Interviewer: An arginine juts from a helix at this site, near a hydrophobic stretch of the target, a universal stress protein from Alphaproteobacteria. We have a 65-residue minibinder to go with it.

The target's sequence is MYARILVPVVLDHEPNIEMALEVAHVLLAEGGEITLFHAMEEIPKFVAAQLPAGTIQRSLEEIDARLAAIAKTAGSHVRSASVSGNASHAILDYINEMGADCVIIASHRPGLQDYLLGSTAARVVRHATCSVHVIR

The starting binder's is LIEVKRGKNAQVFLLKNGEYVFIYPGGWLLLPDGVTESQVERIFELLENDDPDFSEKLEAILAEN

Predicted complex (target, then binder):
């Protein structure tokens, strides 16, 4: 049973979020907290330089709002956070910042075959200072 | 840079080098060279419909090349 569970999520597929939350609740100690966490991978610089101003910021704001809404529906023990940057690095930093004792990573890899998640999962498993629960 | 499509969820841009980039809530997708306009349209519809099988269908669309 864990006191502080981090759930990194990909919101383009809501059934994965629901399943990860179900697993988190099974593993959660009484009085524990769950954080839904999104790390948006950095867009290549040559692409970012061409985009209209604010495009990437608006994308982050939209995911923030969607995560916050999901957390609110799930209960007062569920929080949300989102950042931009290298996904595995951001997850590992947030584990240390919040003192997470478990991170749940979905390993079912729709589409882009772990563009974020495969290499992210591997790095998190290797470097995390807490328990890692991988959902297959 | 040309904004090719804009919907509820996604924007699609054609970059100067001829590649397409999709921007959607919390993410982006840079397509490789050789992707057709038909494939771009189908990917856009998946994002606009919040298709629950987006990743599987995206992979299938791109494998057609």
């Amino acid at each position: 049973m864990y006191a502080r569970i981090l759930v990194p999520v990909v919101l383009d597929h809501e059934p994965n979020i629901e399943m990860a939350l179900e697993v988190a609740h099974v593993l959660l100690a009484e009085g524990g907290e769950i954080t839904l966490f999104h790390a948006m991978e950095e867009i290549p610089k040559f692409v970012a330089a061409q985009l209209p101003a604010g495009t990437i910021q608006r994308s982050l704001e939209e995911i923030d709002a969607r995560l916050a809404a999901i957390a609110k529906t799930a209960g007062s023990h569920v929080r949300s956070a989102s950042v931009s940057g290298n996904a595995s690095h951001a997850i590992l930093d947030y584990i240390n910042e919040m003192g997470a004792d478990c991170v749940i990573i979905a390993s079912h890899r729709p589409g882009l075959q772990d563009y974020l998640l495969g290499s992210t999962a591997a790095r998190v498993v290797r470097h995390a200072t807490c328990s890692v629960h991988v959902i297959r | 840079l040309i904004e090719v499509k804009r919907g509820k969820n996604a924007q699609v841009f054609l970059l100067k080098n001829g590649e397409y980039v999709f921007i959607y809530p919390g993410g982006w997708l840079l397509l490789p060279d050789g992707v057709t306009e038909s494939q771009v349209e189908r990917i856009f519809e998946l994002l606009e419909n919040d298709d629950p099988d987006f990743s599987e269908k995206l992979e299938a669309i791109l494998a057609e090349n």

How do they meet?

Designer: That arginine is R66. The binder's strands lie against the target's V47, L51 and T55, while its W28 rests along target residues E41 to P44. Every structure and binding change here is a computer's prediction, with nothing measured. Each candidate is compared with the template, the best design so far.

Interviewer: Binder E19, on a strand, grazes the target's F46. Is binding better after E19Q?

Designer: Predicted to be better, yes, so this becomes the template. Q19 still only grazes F46, but binder L30 now packs against that ring, and binder K16 against target Q50. Removing a charge beside a hydrophobic patch may let it close up.

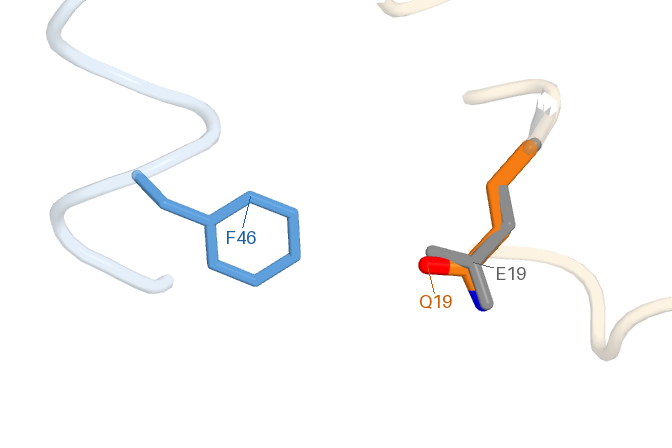
E19Q beside target F46, with the old side chain gray, the new one orange and target residues blue. Here and below, any dashes link polar atoms that lie close in one sampled model; the text counts only contacts that most of the models share.

Interviewer: Binder S55, in a helix, brushes the target's D12, H13, P110 and G111. Does S55R do anything to binding?

Designer: Not really; it's predicted to be neutral, so the template stays. R55 forms a salt bridge with target D12, perhaps too exposed to repay the cost of shedding water.

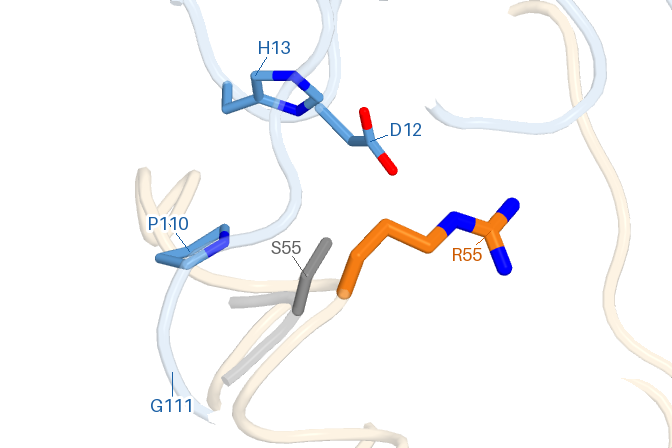
S55R with target D12, H13, P110 and G111.

Interviewer: On the binder's strands, V21 packs against target V47, and G27's backbone hydrogen-bonds to target S59. Would I regret ordering V21I+G27P?

Designer: Probably; predicted binding gets far worse. No reliable pose emerges, so the new contacts are unknown. Proline lacks a backbone NH and could disrupt the strand, but isoleucine might also crowd its neighbors.

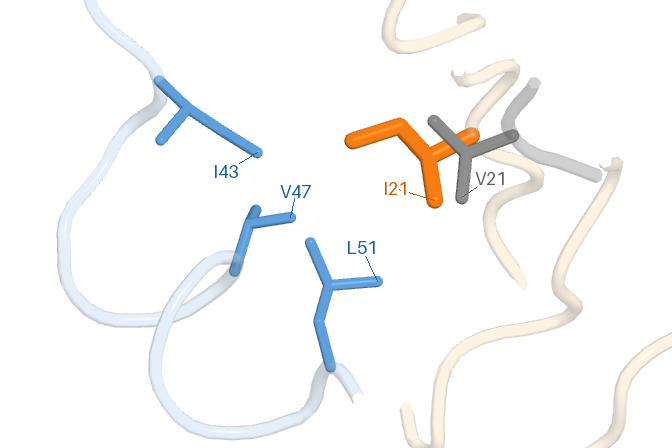
V21I with target I43, V47 and L51.

Interviewer: Binder D51, in a loop, skims target D12, and helical E59 skims target P110. Where does D51Y+E59V land relative to the template?

Designer: On par in the prediction, so it isn't kept. Y51 packs against target L11 and R66, V59 has no lasting contact, and binder D50 loses its salt bridge to R66. Gains and losses may cancel.

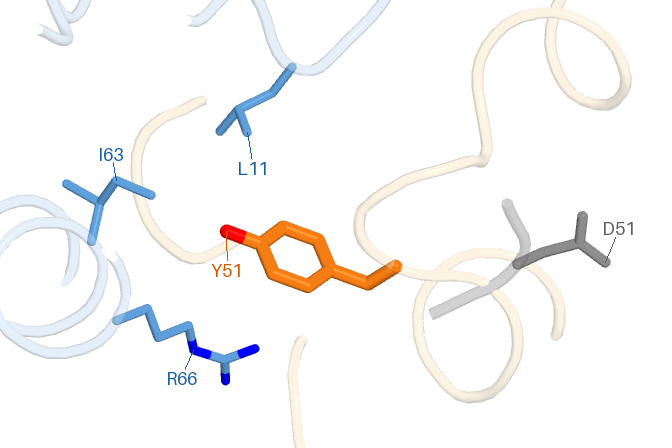
D51Y with target L11, I63 and R66, the old binder laid onto the new pose.

Interviewer: In a binder loop, P25 rests on target E62, and G26's backbone hydrogen-bonds to target H38 and S59. Would P25R+G26N outcompete the template?

Designer: No, it's expected to lose badly. N26 bonds to target D12 and R66 instead, while R25 touches R66, putting like charges together. Binder Y24 loses its backbone bond to S59, and D50 its salt bridge. The new contacts seem poor replacements for the backbone bonds.

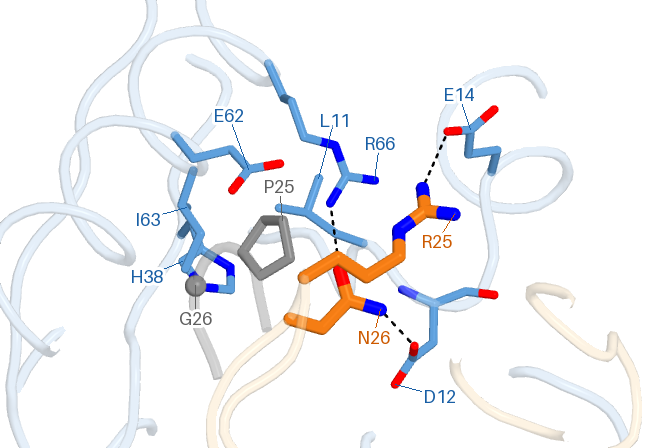
P25R+G26N with target L11, D12, H38, E62 and R66.

Interviewer: Binder L15, on a strand, packs against target V47 and Q50, and loop residue N17 barely reaches target F46. Is the binder improved by L15M+N17D?

Designer: It appears not; predicted binding worsens. M15 adds F46 to its partners, and D17 makes no stable contact. But binder K16 lets go of Q50, and L30 of F46. Either a floppier side chain or a new charge could unsettle this patch.

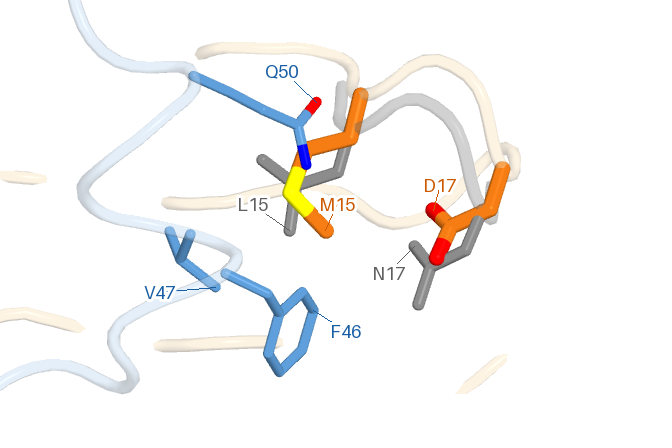
L15M+N17D with target F46, V47 and Q50.

Interviewer: Binder Q11, on a strand, grazes target T55, and P25 sits against target E62. Is binding better after Q11N+P25G?

Designer: No, it's computed to be worse. N11 falls out of contact, and G25 only brushes the target. Losing proline's packing and rigidity is plausible as a cause, though the pair isn't separated.

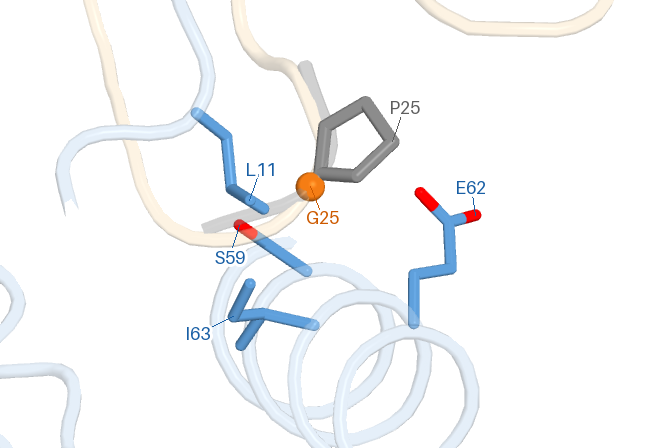
P25G with target L11, S59, E62 and I63.

Interviewer: Take that Q11 by target T55 again, plus the binder's helical L58, which has no regular target contact. Does Q11F+L58H affect binding?

Designer: Yes, it's predicted to weaken it greatly. F11 just grazes target R58, and H58 stays out of contact. The contacts don't explain this; replacing a leucine might disturb the binder's own fold.

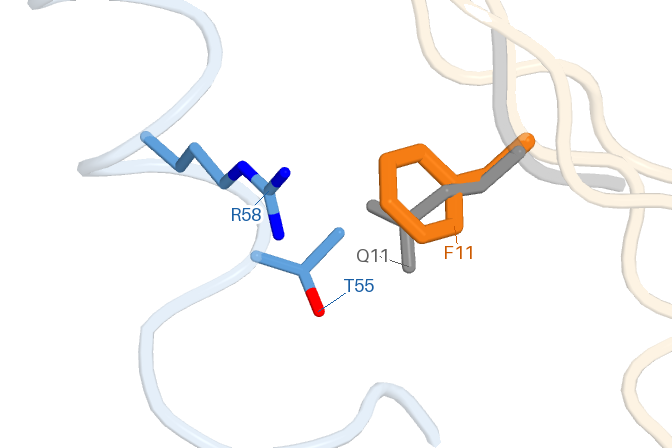
Q11F with target T55 and R58.

Interviewer: Binder L29, on a strand, doesn't consistently touch the target. Is L29I an order I'd regret?

Designer: Not really; modelled binding is unchanged, and the template stands. I29 also stays clear, and it's chemically much like leucine.

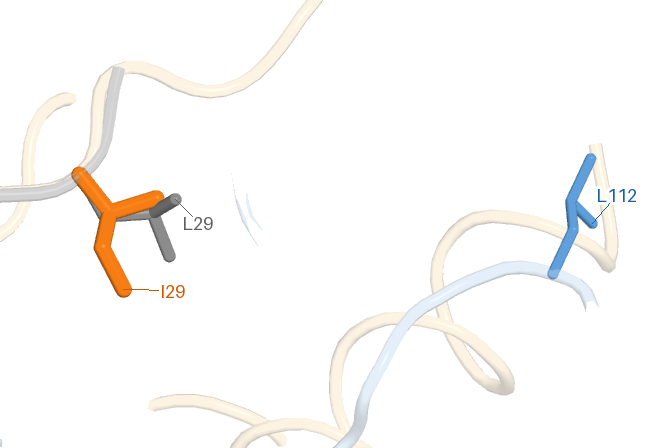
L29I with target L112.

Interviewer: In the binder's loops, N9 has no steady partner in this template, while K16 packs against target Q50 and bonds to it through the backbone. Where does N9E+K16D land?

Designer: Above the template, by prediction, and it takes over. E9 forms a salt bridge with target R66 as binder D50 loses its own. D16 keeps the Q50 contacts, and a backbone bond needs no particular side chain. E9 may be the better-placed partner for R66, but either substitution could contribute.

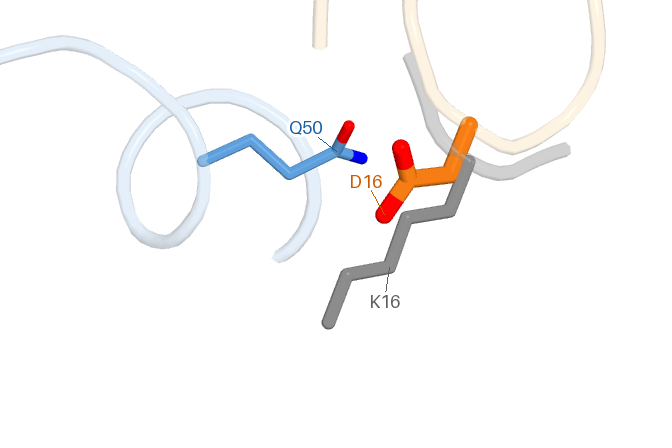
K16D with target Q50.

Interviewer: Binder L30, on a strand, lies against target F46 and V47, and loop residue D53 has no firm contact. Would L30R+D53Y outcompete the template?

Designer: No, the model has it losing by a wide margin. R30 keeps F46 but loses V47, Y53 finds no partner, and binder D50 ends up near target E14, a like charge. Arginine likely suits this greasy patch poorly, though Y53 may share the blame.

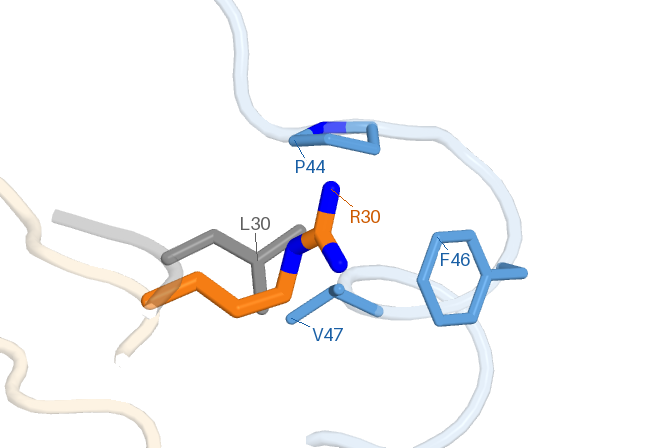
L30R with target P44, F46 and V47.

Interviewer: Binder loop residue D50 now only skims target H13, and S55 skims target H108 and R109. Does D50R+S55R improve the binder?

Designer: It appears so in the prediction, and this is the new template. R50 forms a salt bridge with target D12 and packs against H13, despite lying near positive R66. Binder P52 also settles against target P15. R55 has no steady contact and was neutral alone on an earlier template, so I suspect R50, whose charge complements that acidic loop.

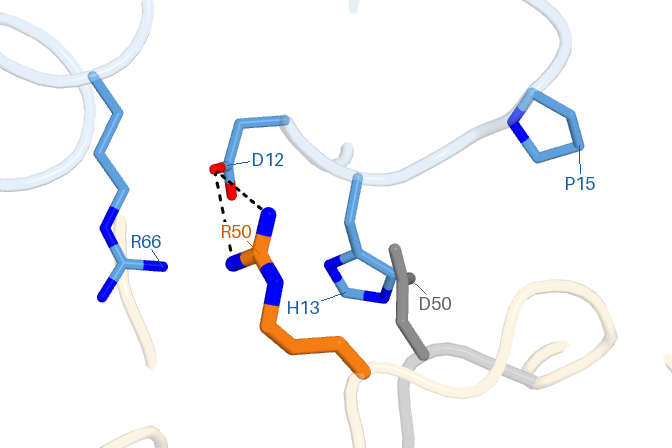
D50R with target D12, H13, P15 and R66.

Interviewer: Binder G26 has its backbone bonds to target H38 and S59, and helical F54 brushes target L11. Is binding better after G26H+F54Y?

Designer: No, far worse, as modelled. H26 packs against target L11 and D12, and Y54 hydrogen-bonds to D12. But the pose shifts, and positions 24 and 26 lose their backbone bonds to the target. As with asparagine, there may be no room for a side chain at 26.

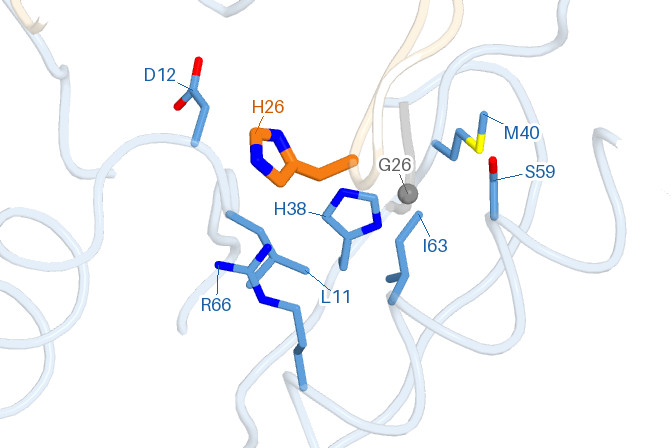
G26H with target L11, D12, H38 and S59.

Interviewer: Binder E9 pairs with target R66, and P25 now packs against target E62, I63 and R66. Does E9H+P25K do anything to binding?

Designer: Yes, the prediction is much weaker binding. H9 loses the salt bridge, K25 keeps only E62, and binder R50 trades target D12 for E14. Both substitutions give up contact with R66, which probably matters.

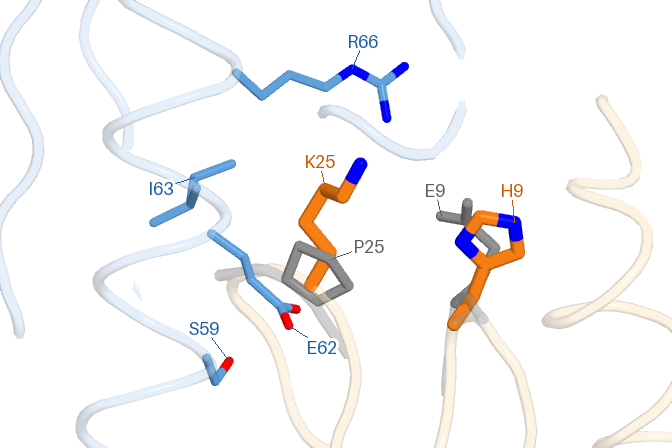
E9H+P25K with target S59, E62, I63 and R66.

Interviewer: Binder Q11 still grazes target T55, and L29 remains out of contact. Would I regret Q11L+L29K?

Designer: Not really; expected binding is about the same, so the template stays. Both positions remain peripheral. Binder R50's bridge to target D12 disappears, which suggests that bridge alone isn't decisive.

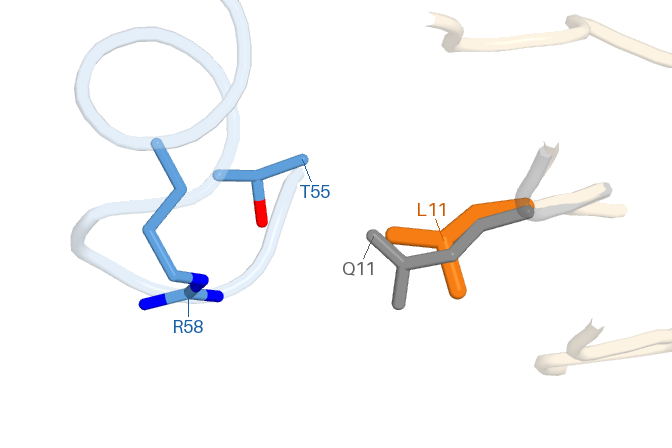
Q11L with target T55 and R58.

Interviewer: Consider that same L29 with binder D51, which lightly touches target H13. Where does L29F+D51Q land?

Designer: Far below the template, computationally. Neither new residue holds the target, yet the pose moves. Binder I23 leaves target T55, Y24 leaves target L11, and binder R6 nears target R58, a like charge. The effect looks indirect, perhaps from the bulky ring altering the binder's packing.

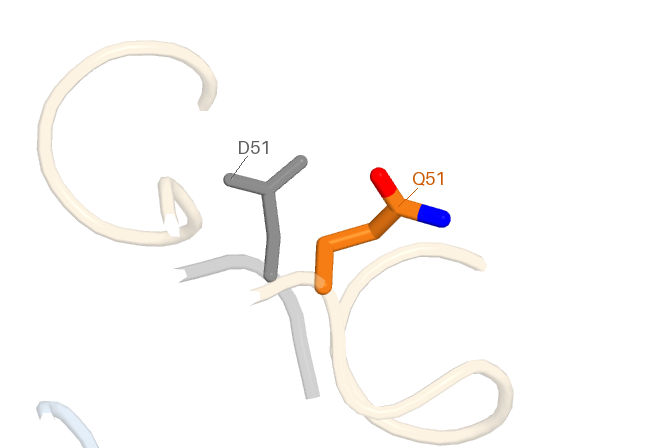
D51Q, with no target residue close enough to draw.

Interviewer: On the binder's strands, Q11 brushes target T55 and I23 packs against it. Would Q11M+I23F outcompete the template?

Designer: No, it's predicted to lose heavily. M11 barely makes contact, while F23 spreads across target I43, L51 and T55. Binder Y24 loses target L11 and its backbone bond to S59, and P25 loses target I63. The larger ring may wedge the neighboring loop away.

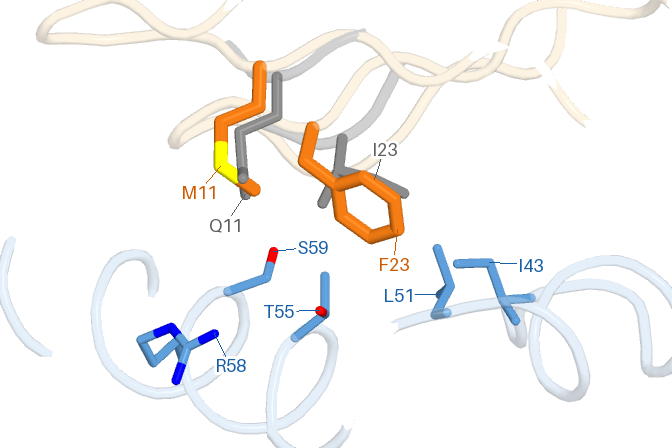
Q11M+I23F with target I43, L51, T55, R58 and S59.

Interviewer: Binder D51 has that light touch on target H13. Is the binder improved by D51Q alone?

Designer: It appears not; predicted binding hardly changes, and it isn't kept. Q51 grazes H13 just as aspartate does. That points to L29F, alone or in combination, as the trouble in their pair.

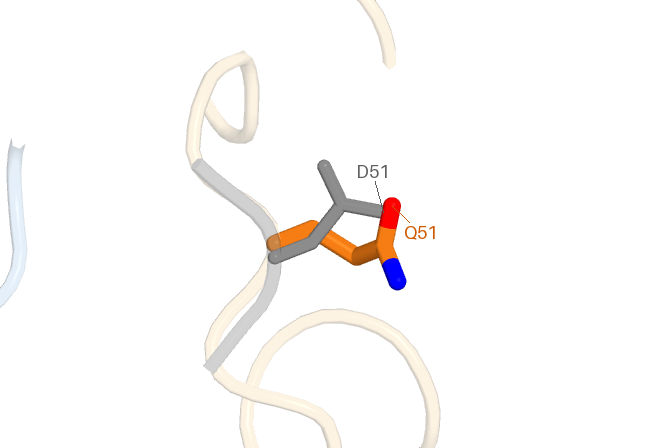
D51Q by itself, with no target residue near enough to show.

Interviewer: Which design comes out best?

Designer: The one carrying N9E+K16D+E19Q+D50R+S55R. Its predicted binding is far better than the start's, with a confidently modelled interface.

Its sequence is LIEVKRGKEAQVFLLDNGQYVFIYPGGWLLLPDGVTESQVERIFELLENRDPDFREKLEAILAEN

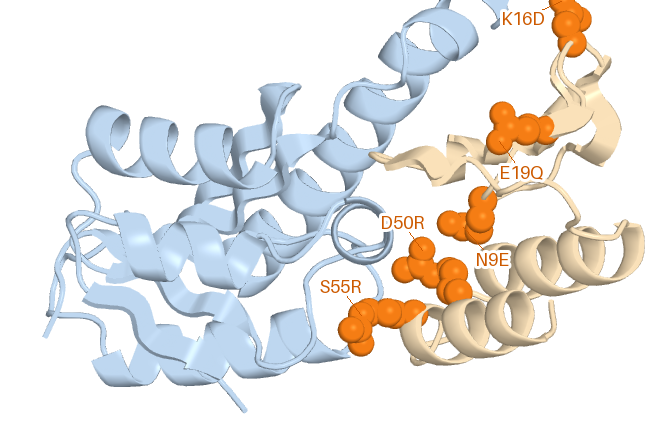
The final complex, target pale blue and binder pale orange, with side chains that differ from the start as orange spheres.

Interviewer: So what does this target want from a binder?

Designer: The predictions favor hydrophobic cover for the target's stretch from I43 to T55, supplied by binder F13, L15, V21, I23, W28 and L30, with neutral glutamine at 19 near target F46. They favor keeping binder P25 against the target's helix, and G26 with Y24 for backbone bonds to target S59. Around that, they favor an acid at binder position 9 for target R66, and arginine at 50 for target D12 and H13.

Most substitutions come in pairs, so individual blame is tentative. Still, the predictions argue against any side chain at binder position 26, replacing P25, proline at 27, a charge at 30, and aromatic bulk at 23 or 29. Extra contacts don't appear to compensate when the backbone bonds to the target are lost.